Reading a minibinder interface on papillomavirus E6

The surface of protein E6 from human papillomavirus 13 that this binder covers combines an exposed helical face with a neighboring patch of loops and strands, where nonpolar side chains lie among lysines and arginines. The binder is a helical miniprotein of 86 residues.

Target sequence: MESANASTPAKTIDQLCKECNLSMHSLQILCVFCRKTLSTAEVYAFQYKSLYIVWRGQFPFAACACCLEIQGKINQFRHFDFAGFAVTVEEDTKQSILDVLIRCYLCHKPLCEVEKLRHILQKARFIKLNSSWKGRCFHCWSSCMENILP

Starting binder: PSREELIEMILKQMKDILENSKDEELRRFIRFLLEIFPLLIKVLSKEKLEIALEILRNFRNNPEGYEKFFDEIFEIDAWDEIINSN

Predicted structure:
């Protein structure tokens, strides 16, 4: 019977809810950083941003809004490795820009194809932060990070 | 010491570093900590506040204090799991 229990644990809140027969409204999940229970709004935001559950033993964890904000600021502080256009991203990752997971460095949402294309069309650079490439989503586009780009 | 006393001690230590250190990398780190401090005190446990204070007090004797702070206080490895597909 051990082989029957080798299934992959849920990677997202949506998968966790489905496996536990729970709604996201009723899900109680802790923040991995501060151990406080996420509010319902925080659960929905975590899923909307396509963030992944962290497992510690048999317990699933997510991240609350405050800790997401702190981690974003930490990421920006740790100095980007460099900035580059889509060609640089593709050369560095060995992937098409459309296949690379690129998150917004402000809100952490994955960029869709159109958001990536906006960078190309408007000659905006992506930035590499702590070994991963980041960009700006439509909602965060006006935020000023131009002064840290060469 | 109480949670509030730890917070006050940490703040005092950070300000002391800024007043007395000529290490610009350390000063930049401490200014960053002060910037996010209002958010940090909402989420750090008493245990993590104790560890943070210890790290800050020993920065001059331990040049790897930044890495220890990022690993133990900020838990950047957990962040990597949150944002990356495994």
């Amino acid at each position: 019977m051990e082989s029957a229990n080798a299934s992959t644990p849920a990677k997202t809140i949506d998968q966790l809810c489905k496996e536990c027969n729970l709604s996201m409204h009723s899900l109680q999940i802790l923040c991995v950083f501060c151990r406080k229970t996420l509010s319902t709004a925080e659960v929905y935001a975590f899923q909307y941003k396509s963030l992944y559950i962290v497992w510690r033993g048999q317990f699933p964890f997510a991240a609350c809004a405050c800790c997401l904000e702190i981690q974003g600021k930490i990421n920006q502080f740790r100095h980007f490795d460099f900035a580059g256009f889509a060609v640089t991203v593709e050369e560095d990752t060995k992937q098409s820009i459309l296949d690379v997971l690129i998150r917004c460095y402000l809100c952490h949402k994955p960029l869709c194809e159109v958001e990536k294309l906006r960078h190309i069309l408007q000659k905006a650079r992506f930035i590499k932060l702590n070994s991963s490439w980041k960009g700006r989503c439509f909602h965060c586009w006006s935020s000023c990070m131009e002064n840290i780009l060469p | 010491p109480s949670r509030e006393e730890l917070i006050e001690m940490i703040l005092k230590q950070m300000k002391d570093i800024l007043e007395n250190s000529k290490d610009e990398e350390l000063r930049r780190f401490i200014r960053f900590l002060l910037e996010i401090f209002p958010l940090l005190i909402k989420v750090l446990s008493k245990e993590k506040l104790e560890i943070a204070l210890e790290i800050l007090r020993n920065f001059r004797n331990n040049p790897e204090g930044y890495e220890k702070f990022f690993d133990e206080i900020f838990e950047i490895d957990a962040w990597d799991e949150i944002i990356n597909s495994n």

All structures and changes in binding described here are computed predictions, not experimental observations. Each round mutates the baseline, the best binder so far, and is compared with it. Mutations carry forward only when they produce a new baseline.

Problem 1. Binder Leu39, in helix 2, rests against target Cys66, Glu69, Ile70 and Lys73. What does L39Y do?

Solution. The mutation is predicted to be tolerated, and the baseline stands. Tyrosine keeps only target Ile70, while binder Lys48 gains a hydrogen bond to the backbone of target Phe33, which may offset the lost packing.

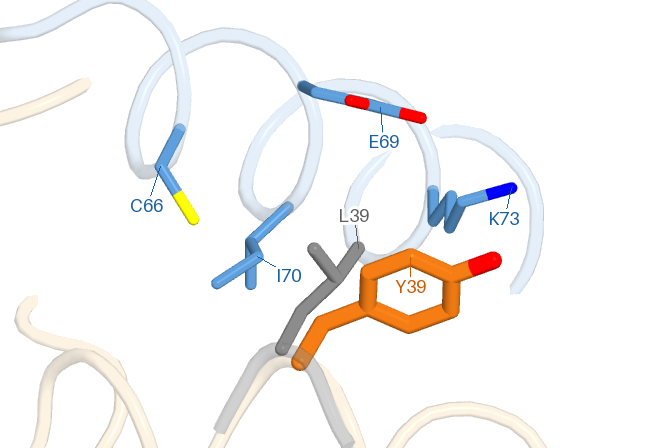
L39Y beside target Cys66, Glu69, Ile70 and Lys73, with the old side chain gray, the new one orange and target residues blue. Only one of the repeated predictions is pictured each time, with dashes for its possible hydrogen bonds; only those that persist from model to model count as bonds in the text.

Problem 2. Binder Phe74, in helix 4, meets target Gln71 and Ile74. In helix 5, Trp79 touches target Phe33, Leu68, Gln71 and His108, while Ile82 touches target Phe46, Leu51, Val54 and Ala62 and pairs backbones with Tyr52. How does F74S+W79S+I82V fare?

Solution. The modelled interface holds level. All three positions lose packing, but binder Ser79 hydrogen-bonds to target Gln71 and binder Glu35 forms a salt bridge with target Lys73, possibly compensating.

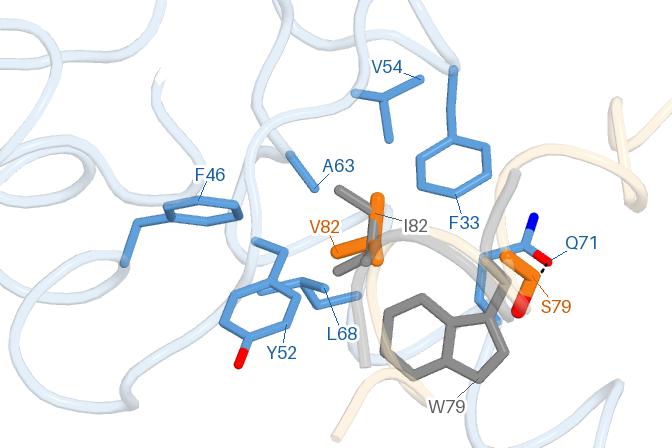
W79S+I82V with target Phe33, Phe46, Val54 and Gln71.

Problem 3. Binder Ala78, in helix 5, lies against target Val32 and Phe33. What follows from A78K?

Solution. Predicted binding stays about the same. Lysine keeps both contacts, probably through its hydrocarbon stem, and brings its positive charge near target Arg35 without an evident net cost.

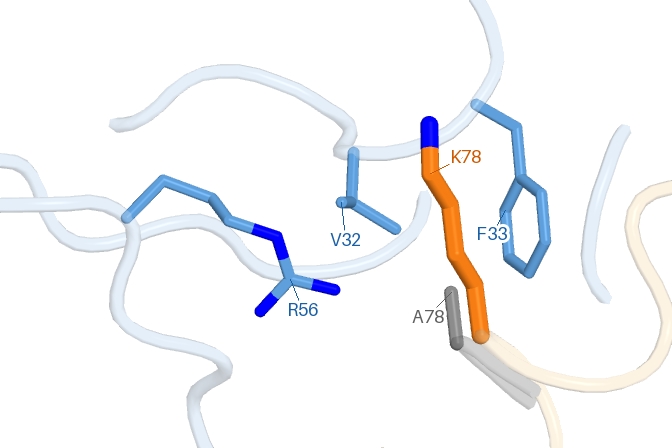
A78K with target Val32, Phe33 and Arg56.

Problem 4. Binder Arg28, in helix 2, leans on target Phe77 and hydrogen-bonds to its backbone. Ile83, in helix 5, packs against and bonds to target Arg103, and Ser85, in the binder's tail, touches target Tyr52. What comes of R28I+I83D+S85T?

Solution. Together they are predicted to be tolerated. Ile28 retains the packing alone, Asp83 trades target Arg103 for a salt bridge with Lys134, and Thr85 reaches target Leu101, Arg103 and Ser132. The exchange appears roughly even.

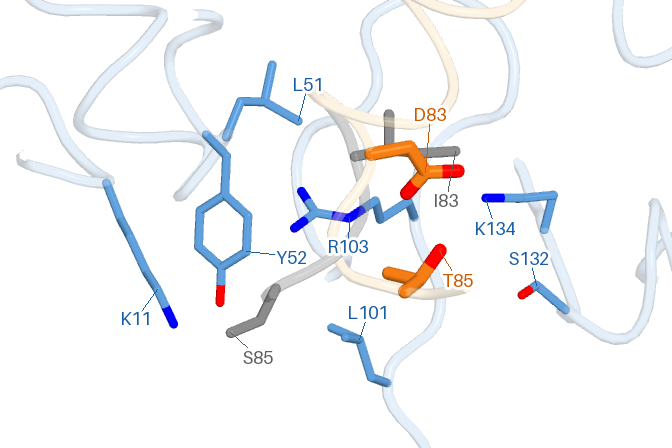
I83D+S85T with target Tyr52, Leu101, Arg103, Ser132 and Lys134.

Problem 5. Binder Arg28 engages target Phe77, Ile36 in the same helix touches target Lys73, and loop residue Glu75 touches target Phe33. How does R28E+I36Y+E75W compare?

Solution. The model sees little difference. The new Tyr36 and Trp75 add target Ile70 and Val32 respectively, but Glu28 only grazes target Phe77, and binder Leu39 and Val43 lose some packing. Gains and losses probably cancel.

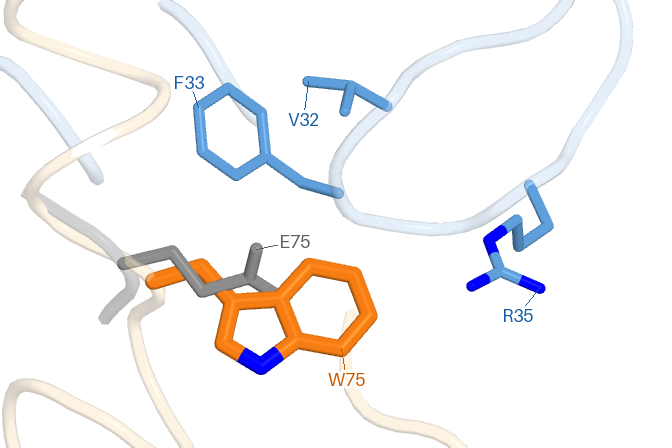
E75W with target Val32, Phe33 and Arg35.

Problem 6. Binder Glu81, in helix 5, touches target Val54 and forms a salt bridge with Arg56. With binder Glu75 on target Phe33 and binder Ile82 in the patch around target Phe46, what does E75G+E81I+I82V do?

Solution. The modelled interface improves, and this becomes the baseline. Gly75 nearly leaves target Phe33, and Ile81 keeps target Val54 without the salt bridge. Val82 meets target Phe33, Phe46 and Leu51, preserving the backbone bond to Tyr52. Removing acidic groups beside nonpolar surface may lower the cost of shedding water, though no single mutation can be credited.

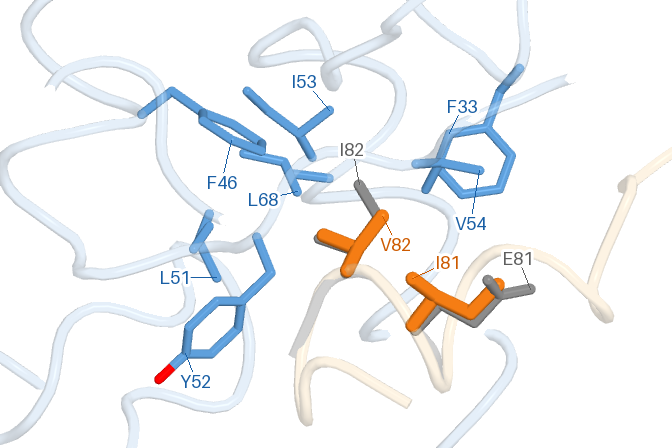
E81I+I82V with target Phe33, Phe46, Leu51, Tyr52 and Val54.

Problem 7. Binder Phe70, in helix 4, covers target Ile74, Phe77 and Arg78. What happens with F70M?

Solution. Methionine is predicted to be tolerated. It loses target Ile74 but holds Phe77 and Arg78, suggesting that a flexible nonpolar chain can stand in for the ring.

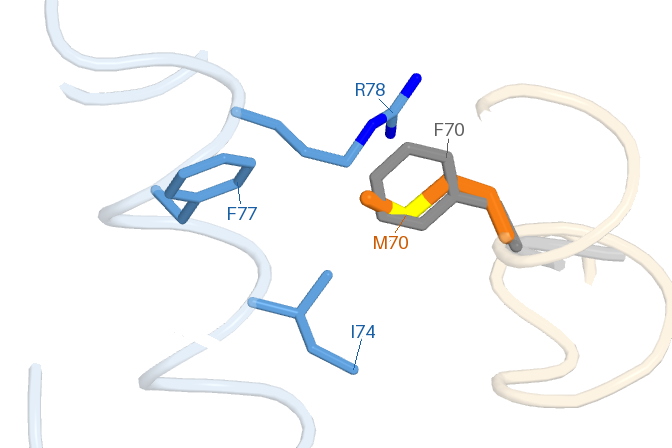
F70M with target Ile74, Phe77 and Arg78.

Problem 8. Binder Lys42, in helix 2, touches target Cys66 and bonds through its own backbone to target Lys36. Binder Val82 sits against target Phe33, Phe46 and Leu51. What does K42S+V82T bring?

Solution. The modelled interface is about as good as before. Ser42 keeps the backbone bond, which needs no particular side chain. Thr82 contacts target Leu51, Tyr52 and Ile53 and hydrogen-bonds to the Tyr52 backbone, perhaps paying for its polarity.

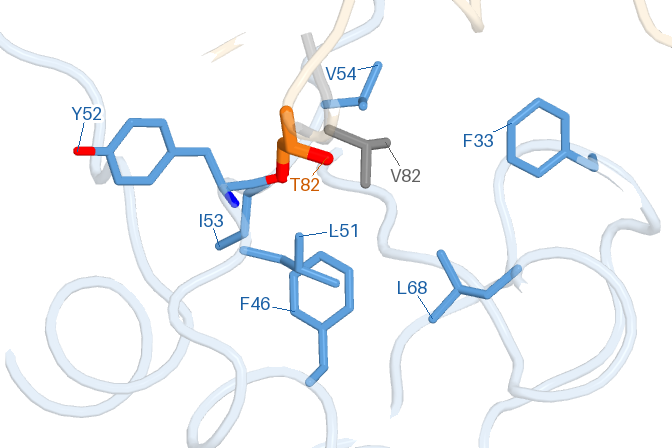
V82T with target Phe33, Phe46, Leu51, Tyr52 and Ile53.

Problem 9. Binder Ile76, in helix 5, only brushes target Gln71, Ile74 and Arg78, while binder Val82 occupies its nonpolar patch. How does I76E+V82M fare?

Solution. This pair is predicted to be tolerated. Glu76 contacts target Ile74 and forms a salt bridge with Arg78, and Met82 extends to target Val54, Ala62 and Ala63. The contacts do not explain the lack of benefit.

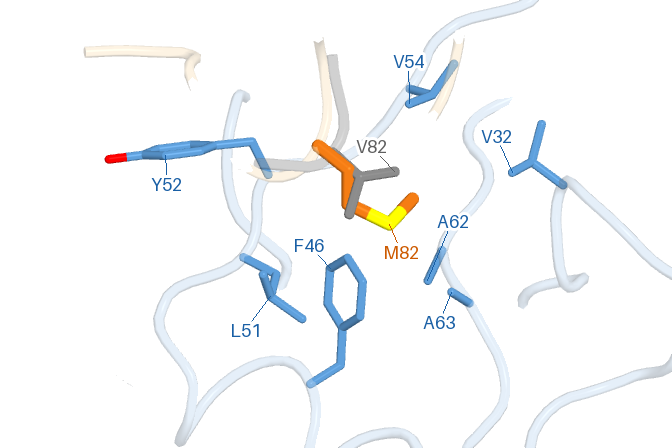
V82M with target Phe46, Leu51, Val54, Ala62 and Ala63.

Problem 10. Binder Phe70 touches target Ile74, Phe77 and Arg78, binder Ala78 touches target Val32, Phe33 and Val54, and binder Val82 lies against target Phe33, Phe46 and Leu51. What about F70L+A78E+V82I?

Solution. Expected binding hardly moves. Leu70 loses target Phe77, Glu78 gains a salt bridge to target Arg56, and Ile82 adds target Val54. Restoring isoleucine without a net cost hints that valine was not decisive in round 6, although the accompanying mutations cloud the comparison.

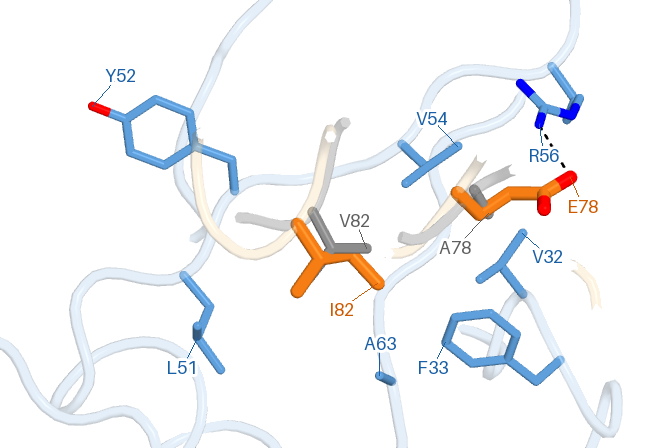
A78E+V82I with target Val32, Phe33, Leu51, Val54 and Arg56.

Problem 11. Ser85, in the binder's tail, rests on target Tyr52. What is the effect of S85G?

Solution. The mutation is predicted to be advantageous and joins the baseline. Glycine only skims target Lys11 and Tyr52, but binder Trp79 gains target Asn75, and binder Ile83 recovers a backbone hydrogen bond to target Arg103. A more flexible tail may let helix 5 settle more comfortably.

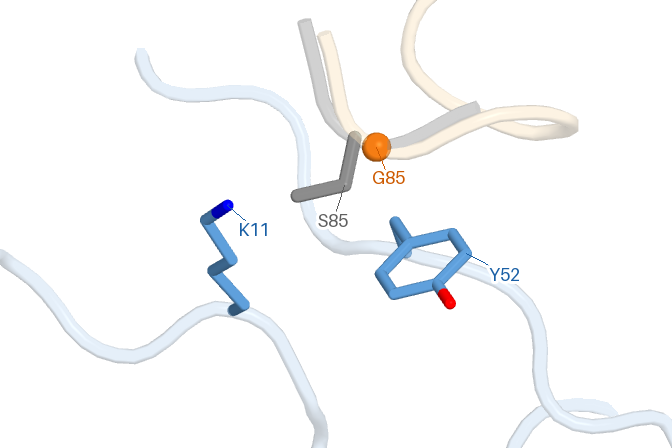
S85G with target Lys11 and Tyr52.

Problem 12. Binder Arg28 still lies along target Phe77 and bonds to its backbone. What does R28K change?

Solution. Very little changes in predicted binding. Lysine keeps the packing and drops the hydrogen bond, so that bond seems dispensable, consistent with rounds 4 and 5.

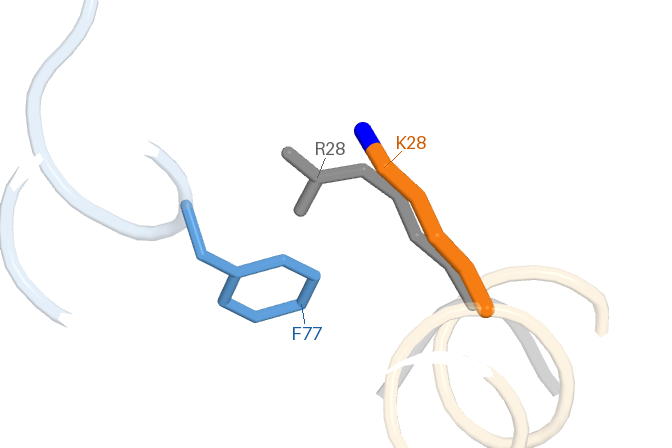
R28K with target Phe77.

Problem 13. Binder Tyr66, in helix 4, has no lasting contact with E6, and binder Ile76 just reaches target Gln71, Ile74 and Arg78. How does Y66K+I76V compare?

Solution. The modelled interface improves slightly, and both mutations enter the baseline. Lys66 likewise has no persistent partner, while Val76 settles against target Ile74. The shorter branched chain may fit better, but an indirect contribution from lysine cannot be excluded.

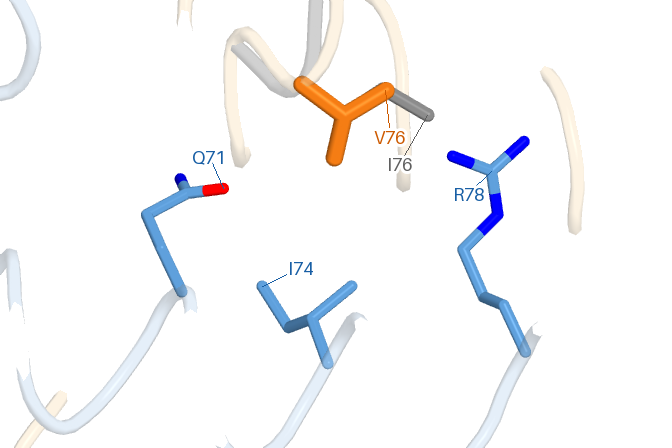
I76V with target Gln71, Ile74 and Arg78.

Problem 14. In binder helix 2, Phe29 touches target Phe77, while Lys42 contacts target Cys66 and Lys36. What results from F29W+K42S?

Solution. The combination is predicted to be tolerated, leaving the baseline in place. Trp29 still meets target Phe77 and Ser42 retains the backbone bond to target Lys36, so both probably fill their predecessors' main roles.

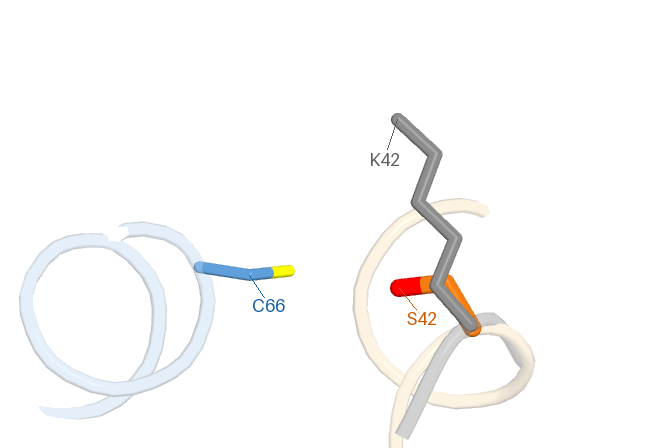
K42S with target Cys66.

The best design is the baseline from round 13. It carries Y66K+E75G+I76V+E81I+I82V+S85G and is predicted to bind far better than the start, with a confidently modelled interface.

Final binder: PSREELIEMILKQMKDILENSKDEELRRFIRFLLEIFPLLIKVLSKEKLEIALEILRNFRNNPEGKEKFFDEIFGVDAWDIVINGN

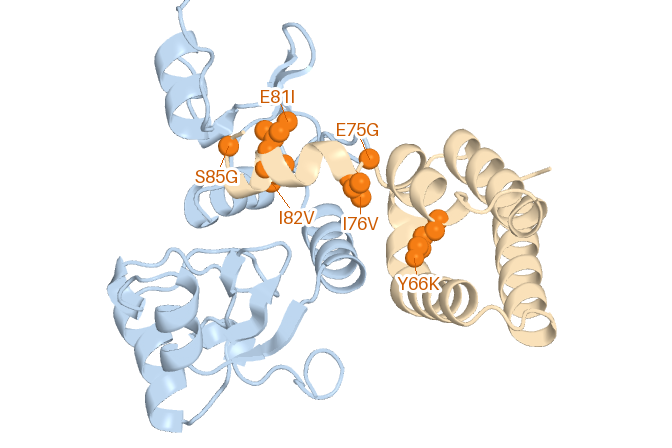
The whole final complex, with the target pale blue, the binder pale orange and side chains that differ from the start as orange spheres.

The predictions favor a binder that lays nonpolar side chains along the target helix from Cys66 to Arg78. Binder Phe29, Phe32, Ile36, Leu39, Leu40, Val43, Phe70, Phe74 and Val76 supply that cover, although several accept substitutes and Phe32, Leu40 and Val43 go untested. Binder Ala78, Trp79, Ile81 and Val82 cover the patch around target Phe33, Phe46 and Val54. Backbone hydrogen bonds link binder positions 82 and 83 to target Tyr52 and Arg103, while binder Glu67 and Asp77 pair with target Arg78 and Arg56.

The favored combination has glycine at binder position 75, compact nonpolar side chains at 76, 81 and 82, and glycine at 85, the only advantage isolated by a single mutation. No round is predicted to be damaging, so nothing here is ruled out. What the predictions discourage is counting on bulk or charge alone: larger aromatic rings and newly introduced acidic partners for the target's basic residues bring no net gain in the combinations tried.